# Design review of a minibinder against an anti-sigma factor antagonist

A loop phenylalanine was the most distinctive residue of the site, set among acidic loop residues and nonpolar helical side chains. The target was an anti-sigma factor antagonist from Micromonosporaceae, possibly a single domain of it, and the binder had 64 residues.

Target sequence: MSLFMERASTPQATHEVEVLPDAVRVSLAGEFDLMTEQDLTTWLVGAIEAHPGRPVEVDMDRVTFLDSSGIRVLLSAHGLAARHGGSFRLTRASGMVREVLDIVDVYAFLSGEGDGGEAGPLAV

Starting binder: MSEERRKILERGYERYEYYKSFMSDEEIEEVDRRAHAIAEKYGLSIDEGYYIAFALLNVPGFHV

A model of the two together, with the target as the first chain:
């Protein structure tokens, strides 16, 4: 086992897409950092572009690590979904991941609790 | 603290140790400072403070 220096095929993180009557659900699992940044981008962009105009719901229940790189991807995907006429929201973030999102004050924005969050703390 | 939370924090420690070899001394010092400040401000353990401080490294405008 080794998570560093390994090929991208090693599953630090995974996703599943379900097309539901009212939304497209992307269920994420695992750890999201710089090593998974490109994969996460591909997964979210793919779901949004394949289902333009649809609400996209990102289920975070099985995410165990999320850092600034993952938060930037989530914020970018939020904007992308809006540009495609849909919407984007996180659901079921919990534990340490929820603590991170709450501390940077973006969970309200990303979870769809109105206009709430803002990208200011996350500017690169 | 639940067993699940402990495992997540133990994994977080391993992740941070791995990434430290790619961080500058200044980044490491900032994580140390923020981890202690976060733990104190939010009433968390020092391990939880390090998890959050490392996760939020390079987030402009974030202050403890």
């Amino acid at each position: 086992m080794s998570l560093f220096m390994e090929r991208a095929s090693t599953p630090q993180a995974t996703h599943e897409v379900e097309v539901l009557p009212d939304a497209v659900r992307v269920s994420l699992a695992g750890e999201f950092d710089l090593m998974t940044e490109q994969d996460l981008t591909t997964w979210l962009v793919g779901a949004i572009e394949a289902h333009p105009g649809r609400p996209v719901e990102v289920d975070m229940d099985r995410v165990t690590f999320l850092d600034s790189s993952g938060i930037r991807v989530l914020l970018s995907a939020h904007g992308l979904a809006a540009r495609h006429g849909g919407s984007f929201r996180l659901t079921r973030a919990s534990g340490m991941v929820r603590e991170v999102l709450d501390i940077v004050d973006v969970y309200a924005f990303l979870s769809g609790e109105g206009d709430g969050g803002e990208a200011g703390p996350l500017a690169v | 603290m639940s067993e699940e939370r402990r495992k997540i924090l133990e994994r977080g420690y391993e992740r941070y140790e791995y990434y430290k070899s790619f961080m500058s001394d200044e980044e490491i010092e900032e994580v140390d400072r923020r981890a202690h400040a976060i733990a104190e401000k939010y009433g968390l353990s020092i391990d939880e403070g390090y998890y959050i401080a490392f996760a939020l490294l390079n987030v402009p405008g974030f202050h403890v």

All structures and outcomes were computed, with each effect inferred from a modelled interface and none measured. Every edit was made to the binder, and each trial was built on and compared with the best design so far, called the reference.

1. Phenylalanine went in place of Tyr42 in the second helix, and leucine in place of Glu48 in the third. The starting design had no reliable pose, so the old contacts were unknown. The edits yielded a binder predicted to grip the target less firmly than the reference. Its pose was also uncertain, leaving the loss unexplained.

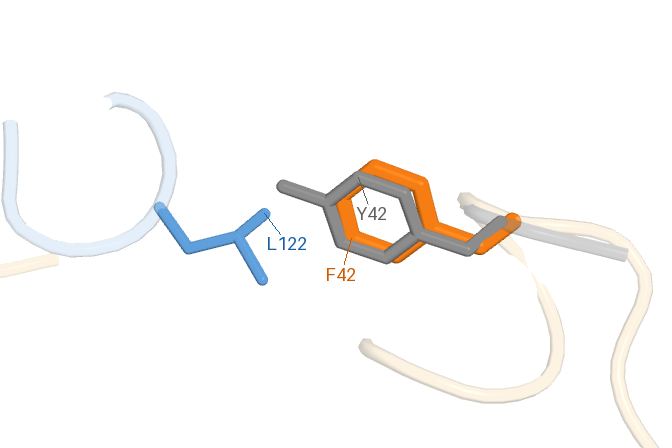
Phenylalanine in place of Tyr42 near target Leu122, with the old binder laid onto the new pose, the old side chain gray, the new one orange and the target blue. These views use one predicted model apiece and draw its polar contacts as dashes; the discussion ignores those that don't recur across predictions.

2. Tryptophan went in place of Arg15 and lysine in place of Tyr19, both in the first helix and without known contacts. Predicted affinity decreased relative to the reference. No dependable pose emerged to show why.

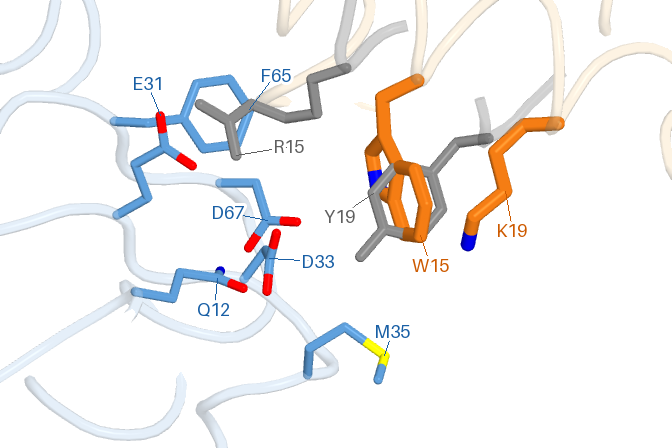
Tryptophan in place of Arg15 and lysine in place of Tyr19, with target Glu31, Asp33 and Phe65.

3. Alanine went in place of Arg11 in the first helix and isoleucine in place of Ala55 in the third, again with the old contacts unknown. This variant was predicted to be a weaker binder than the reference. It could not be placed reliably either, so the cause stayed open.

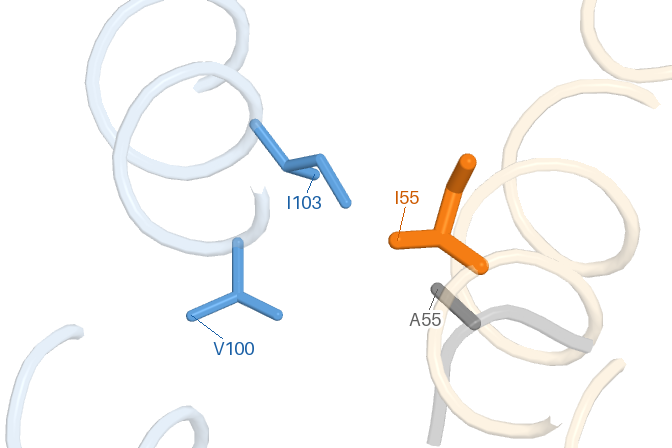
Isoleucine in place of Ala55 near target Val100 and Ile103, with the old binder laid onto the new pose.

4. Phenylalanine went in place of Tyr51, a third-helix residue with no established contacts. This single edit made for a far better binder in the prediction and was carried forward. The binder now had a defined pose, with Phe51 nestled against target Phe65, Met96 and Val100. Removing the hydroxyl probably spared the cost of burying a polar group among these nonpolar side chains.

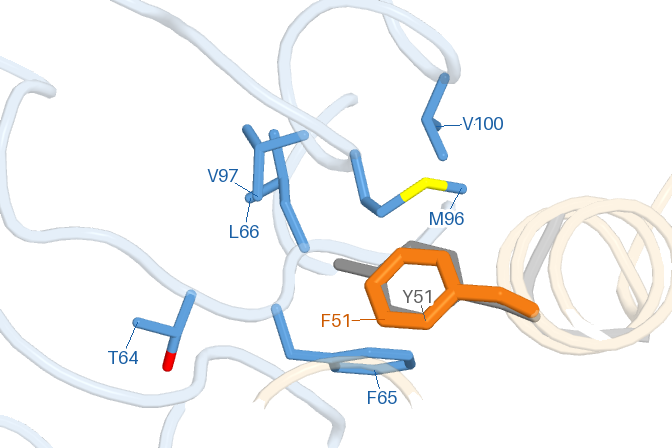
Phenylalanine in place of Tyr51, with target Phe65, Met96 and Val100.

5. Glutamate went in place of Phe51, which lay against target Phe65, Met96 and Val100. Predicted recognition of the target was far poorer. The pose became uncertain, plausibly because a carboxylate neither filled the ring's space nor tolerated its nonpolar surroundings.

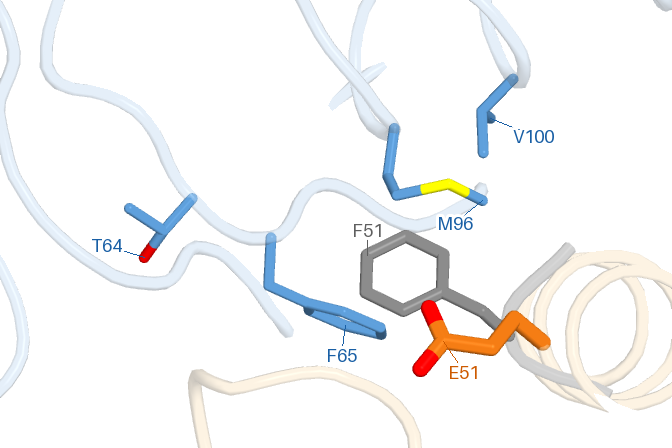
Glutamate in place of Phe51, laid onto the earlier pose, with target Phe65, Met96 and Val100.

6. In the loop after the third helix, arginine went in place of Leu57 and glycine in place of Asn58. The leucine had no consistent contact, and the asparagine only grazed target Ser68 and Arg72. The edits were predicted to stabilize the complex, and both entered the reference. Arg57 formed a salt bridge with target Asp67, Gly58 made no lasting contact, and binder Arg5 reached target Met96. The new charge pair may have helped, although its effect was not separated from the glycine's.

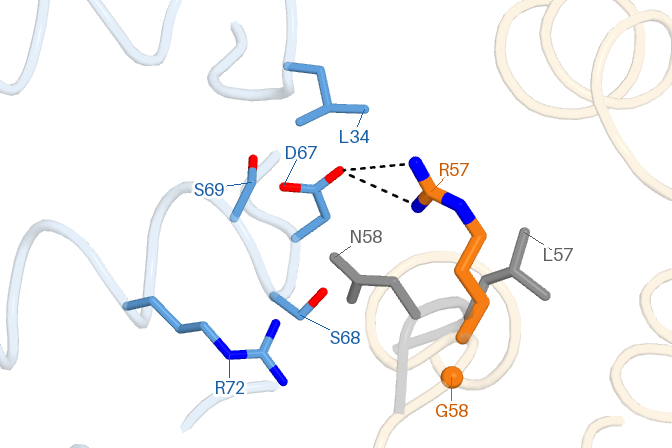
Arginine in place of Leu57 and glycine in place of Asn58, with target Asp67, Ser68 and Arg72.

7. Aspartate went in place of Phe54, which rested on target Phe65 from the third helix, and methionine in place of Arg57, the partner of target Asp67. The resulting binder was predicted to grip far less firmly. Asp54 merely brushed target Phe65, as Met57 did target Ser68, and contacts with target Glu31, Asp33 and Val100 were lost elsewhere. Giving up both aromatic packing and a salt bridge was the likely cost.

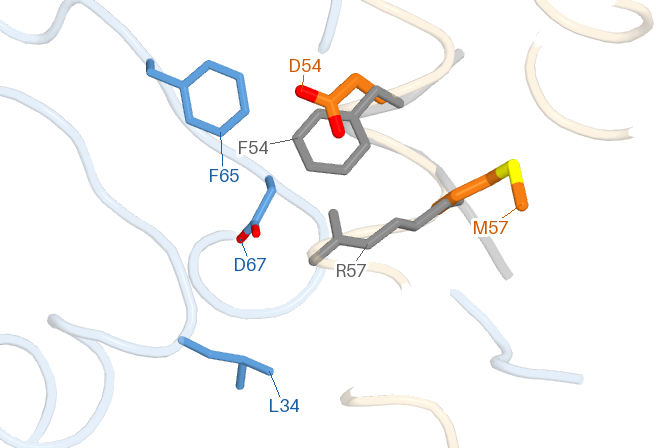
Aspartate in place of Phe54 and methionine in place of Arg57, with target Phe65 and Asp67.

8. Isoleucine went in place of Leu9, which touched target Met96 from the first helix, and tyrosine in place of Phe51, which touched target Phe65, Met96 and Val100. Computed affinity decreased sharply. Both positions kept their partners, and Tyr51 added a hydrogen bond to the backbone of target Thr64, while binder Arg5 left target Met96. Read alongside trial 4, this suggested that the bond did not repay burying the hydroxyl, though the isoleucine may also have contributed.

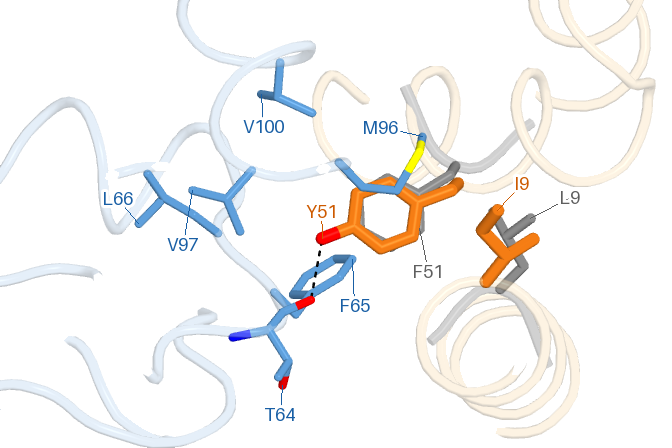
Isoleucine in place of Leu9 and tyrosine in place of Phe51, with target Thr64, Phe65 and Met96.

9. Alanine went in place of Ile8, which met target Thr64 and Met96 from the first helix, and proline in place of Phe62, which met target Ile103 from the terminal loop. The variant was modelled as a much weaker binder. Ala8 scarcely reached target Met96, and Pro62 had no stable contact. Binder Arg5 gained target Glu99, but binder Tyr19 and Arg57 lost their bonds to target Asp33 and Asp67. Reduced nonpolar packing at either edited position could have explained the drop.

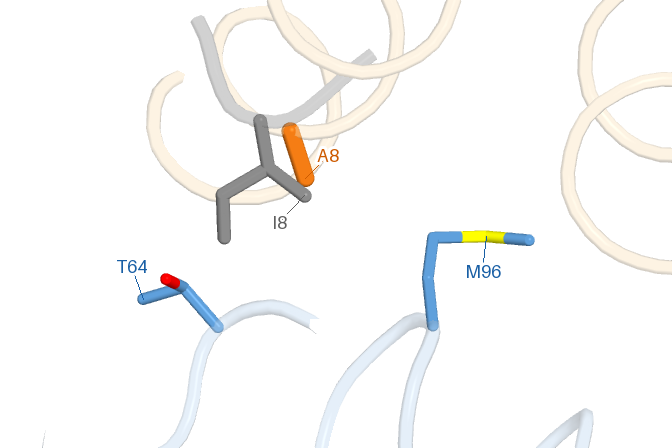
Alanine in place of Ile8, with target Thr64 and Met96.

10. Lysine went in place of Arg15, which touched target Phe65 and formed salt bridges with target Glu31 and Asp33. Arginine went in place of Phe51, the ring against target Phe65, Met96 and Val100. Modelled recognition was far poorer, and no reliable pose remained. As with glutamate, a charge at position 51 probably suited the nonpolar patch badly, although this trial did not isolate it.

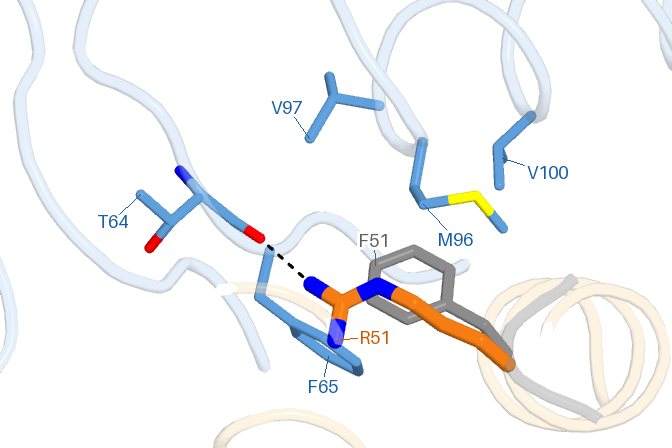
Arginine in place of Phe51, with target Phe65, Met96 and Val100.

11. Glycine went in place of Ala55 and methionine in place of Phe62. The alanine sat against target Phe65, Asp67 and Val100 and shared a backbone-to-backbone hydrogen bond with target Ser68, while the phenylalanine covered target Ile103. The edits were predicted to destabilize the complex greatly. The pose was unresolved, but glycine may have loosened the helix, and flexible methionine may have substituted poorly for a ring.

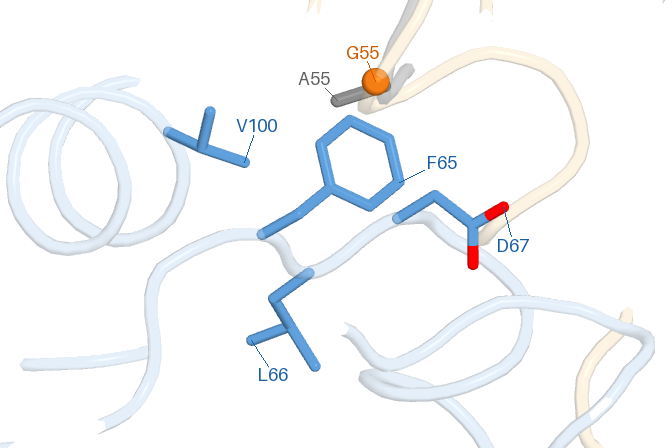
Glycine in place of Ala55, laid onto the earlier pose, with target Phe65, Asp67 and Val100.

12. Asparagine went in place of Tyr19, which hydrogen-bonded to target Asp33, and phenylalanine in place of Ala55, which lay against target Phe65, Asp67 and Val100. This yielded a binder expected to grip far less firmly. It had no trustworthy pose. A bulky ring may not have fitted where the two backbones met, and asparagine may have fallen short of the aspartate.

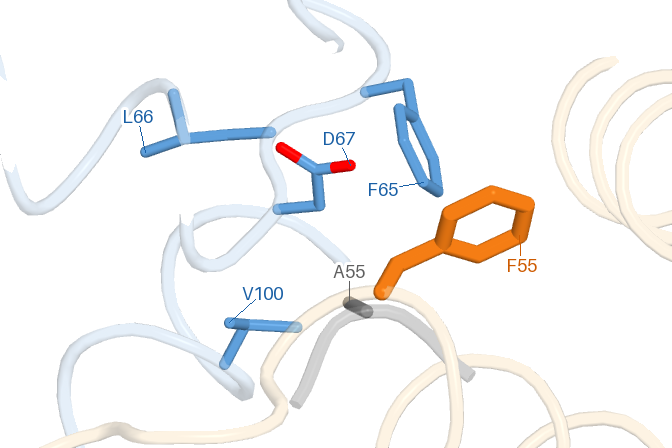
Phenylalanine in place of Ala55, laid onto the earlier pose, with target Phe65, Asp67 and Val100.

13. Tryptophan went in place of Leu9, a neighbour of target Met96, and threonine in place of Tyr19, the partner of target Asp33. Predicted affinity fell steeply. With the pose uncertain, crowding by the tryptophan and loss of the tyrosine's hydrogen bond were only possible explanations.

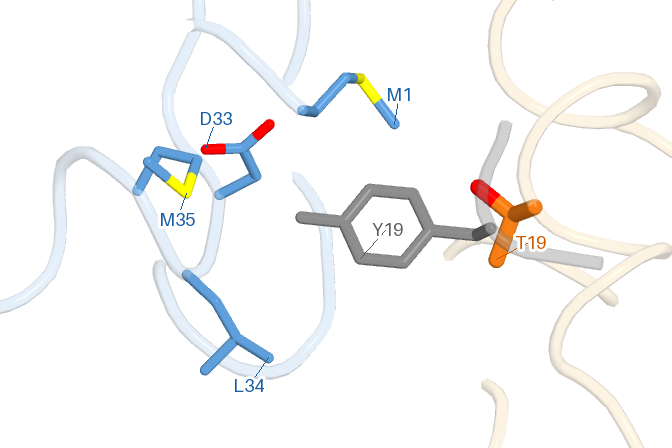
Threonine in place of Tyr19, with target Asp33, Leu34 and Met35.

14. In the terminal loop, asparagine went in place of Gly58, which had no regular contact, and tyrosine in place of Val59, which grazed target Ser68. The pair made for a better predicted binder and became the reference. Tyr59 lay against target Ser68, Ile71 and Val104, while Asn58 only skimmed the serine. Binder Arg57 lost its salt bridge, and binder Arg15 its packing against target Glu31. The ring's reach onto more nonpolar surface plausibly outweighed these losses, although neither edit was tested alone.

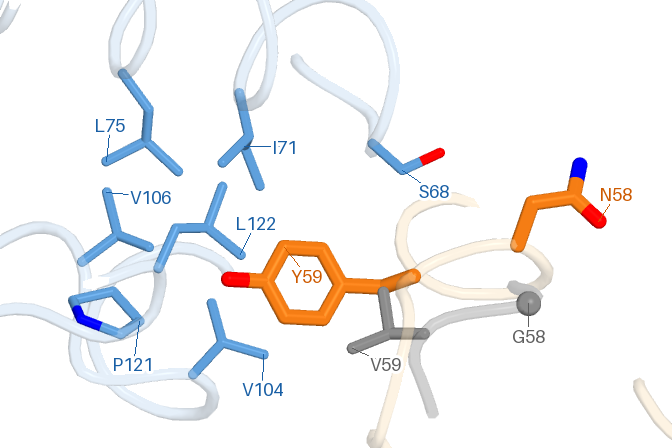
Asparagine in place of Gly58 and tyrosine in place of Val59, with target Ser68, Ile71 and Val104.

15. Tyrosine went in place of Phe51, seated on target Phe65, Met96 and Val100, and valine in place of Tyr59, seated on target Ser68, Ile71 and Val104. Computed recognition was much poorer. Tyr51 kept the packing and again bonded to the backbone of target Thr64, but Val59 hardly touched the target. Binder Arg57 regained its salt bridge, and binder Arg15 and Tyr19 reached target Phe4. These gains apparently could not offset a buried hydroxyl together with a missing ring.

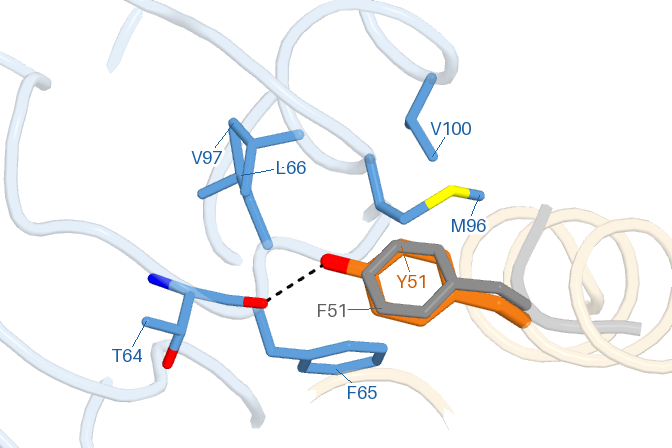
Tyrosine in place of Phe51, with target Thr64, Phe65, Met96 and Val100.

16. Proline went in place of Ser45, which made no sustained contact from the loop before the third helix, and phenylalanine in place of Tyr59, which touched target Ser68, Ile71 and Val104. The edits strongly destabilized the modelled complex. The pose shifted, Phe59 met target Ile71 and Arg72, and binder Ala55 came off target Phe65. Either a stiffened loop or the missing hydroxyl could have moved the binder.

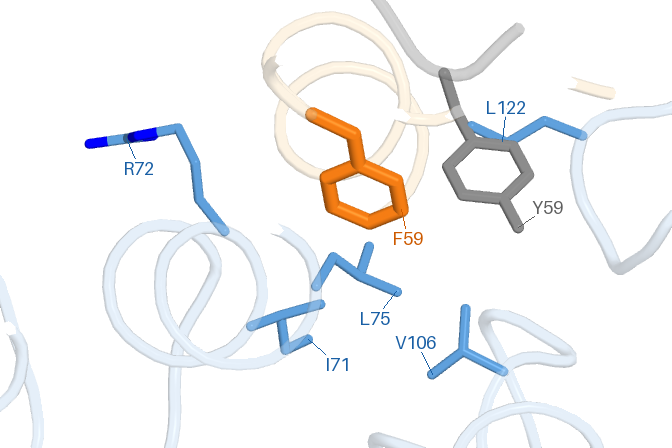
Phenylalanine in place of Tyr59 near target Ile71 and Arg72, with the old binder laid onto the new pose.

17. Lysine went in place of Arg15, which engaged target Glu31 and Phe65, and phenylalanine in place of Tyr59, which engaged target Ser68, Ile71 and Val104. The binder was predicted to grip about as firmly as the reference, which was retained. Lys15 touched target Phe65 and formed salt bridges with target Glu31 and Asp33. Phe59 kept the tyrosine's partners and added target Val106 and Leu122, and binder Arg57 paired with target Asp67 again. Both conservative edits seemed tolerated, pointing to the proline in trial 16 and Arg51 in trial 10 as the likelier liabilities.

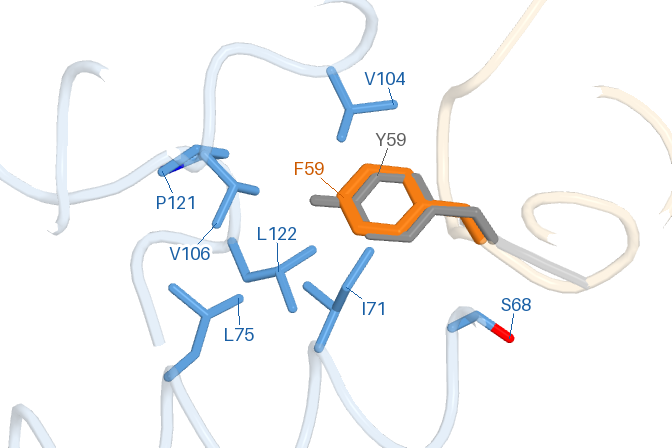
Phenylalanine in place of Tyr59, with target Ser68, Ile71, Val104 and Val106.

18. In the first helix, histidine went in place of Arg5, which leaned on target Met96, and methionine in place of Arg15, which paired with target Glu31 and touched target Phe65. The variant was predicted to be a far weaker binder. It had no dependable pose. Losing positive charge beside the target's acidic loop was a plausible cause, but the histidine's share was unknown.

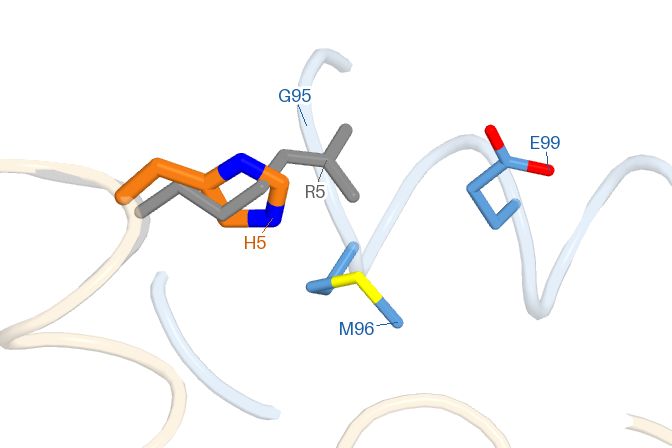
Histidine in place of Arg5, laid onto the earlier pose, with target Gly95, Met96 and Glu99.

The best design overall came from trial 14. It carried phenylalanine in place of Tyr51, arginine in place of Leu57 and tyrosine in place of Val59, with Asn58 restored. Its interface was modelled with confidence, and its predicted binding was far better than that of the start.

Final binder: MSEERRKILERGYERYEYYKSFMSDEEIEEVDRRAHAIAEKYGLSIDEGYFIAFALRNYPGFHV

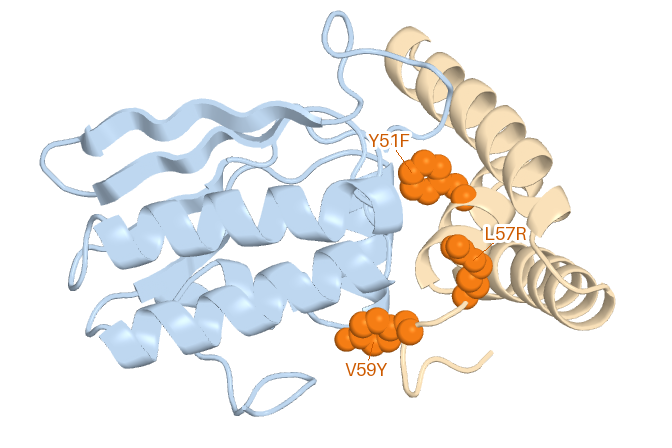
The final complex, with the target pale blue, the binder pale orange and the side chains that differ from the start as orange spheres.

The predictions favored a nonpolar third helix against target Phe65, Met96 and Val100. The clearest preference, supported by single edits, was for phenylalanine at binder position 51. Around it sat binder Ile52, Phe54, Leu56 and a small Ala55, whose backbone bonded to target Ser68. Paired edits suggested keeping an aromatic ring at binder position 59 for target Ile71 and Val104, binder Phe62 for target Ile103, and medium aliphatic side chains at binder positions 8 and 9 for target Met96.

At the acidic rim, the favored designs had arginine at binder position 11 and arginine or lysine at 15, facing target Glu31. They also kept binder Tyr19 and Arg57, although the bonds these made came and went. The predictions disfavored a hydroxyl or a charge at binder position 51. Less certainly, because the edits came in pairs, they also disfavored aspartate at 54, glycine or bulky side chains at 55, and proline at 45.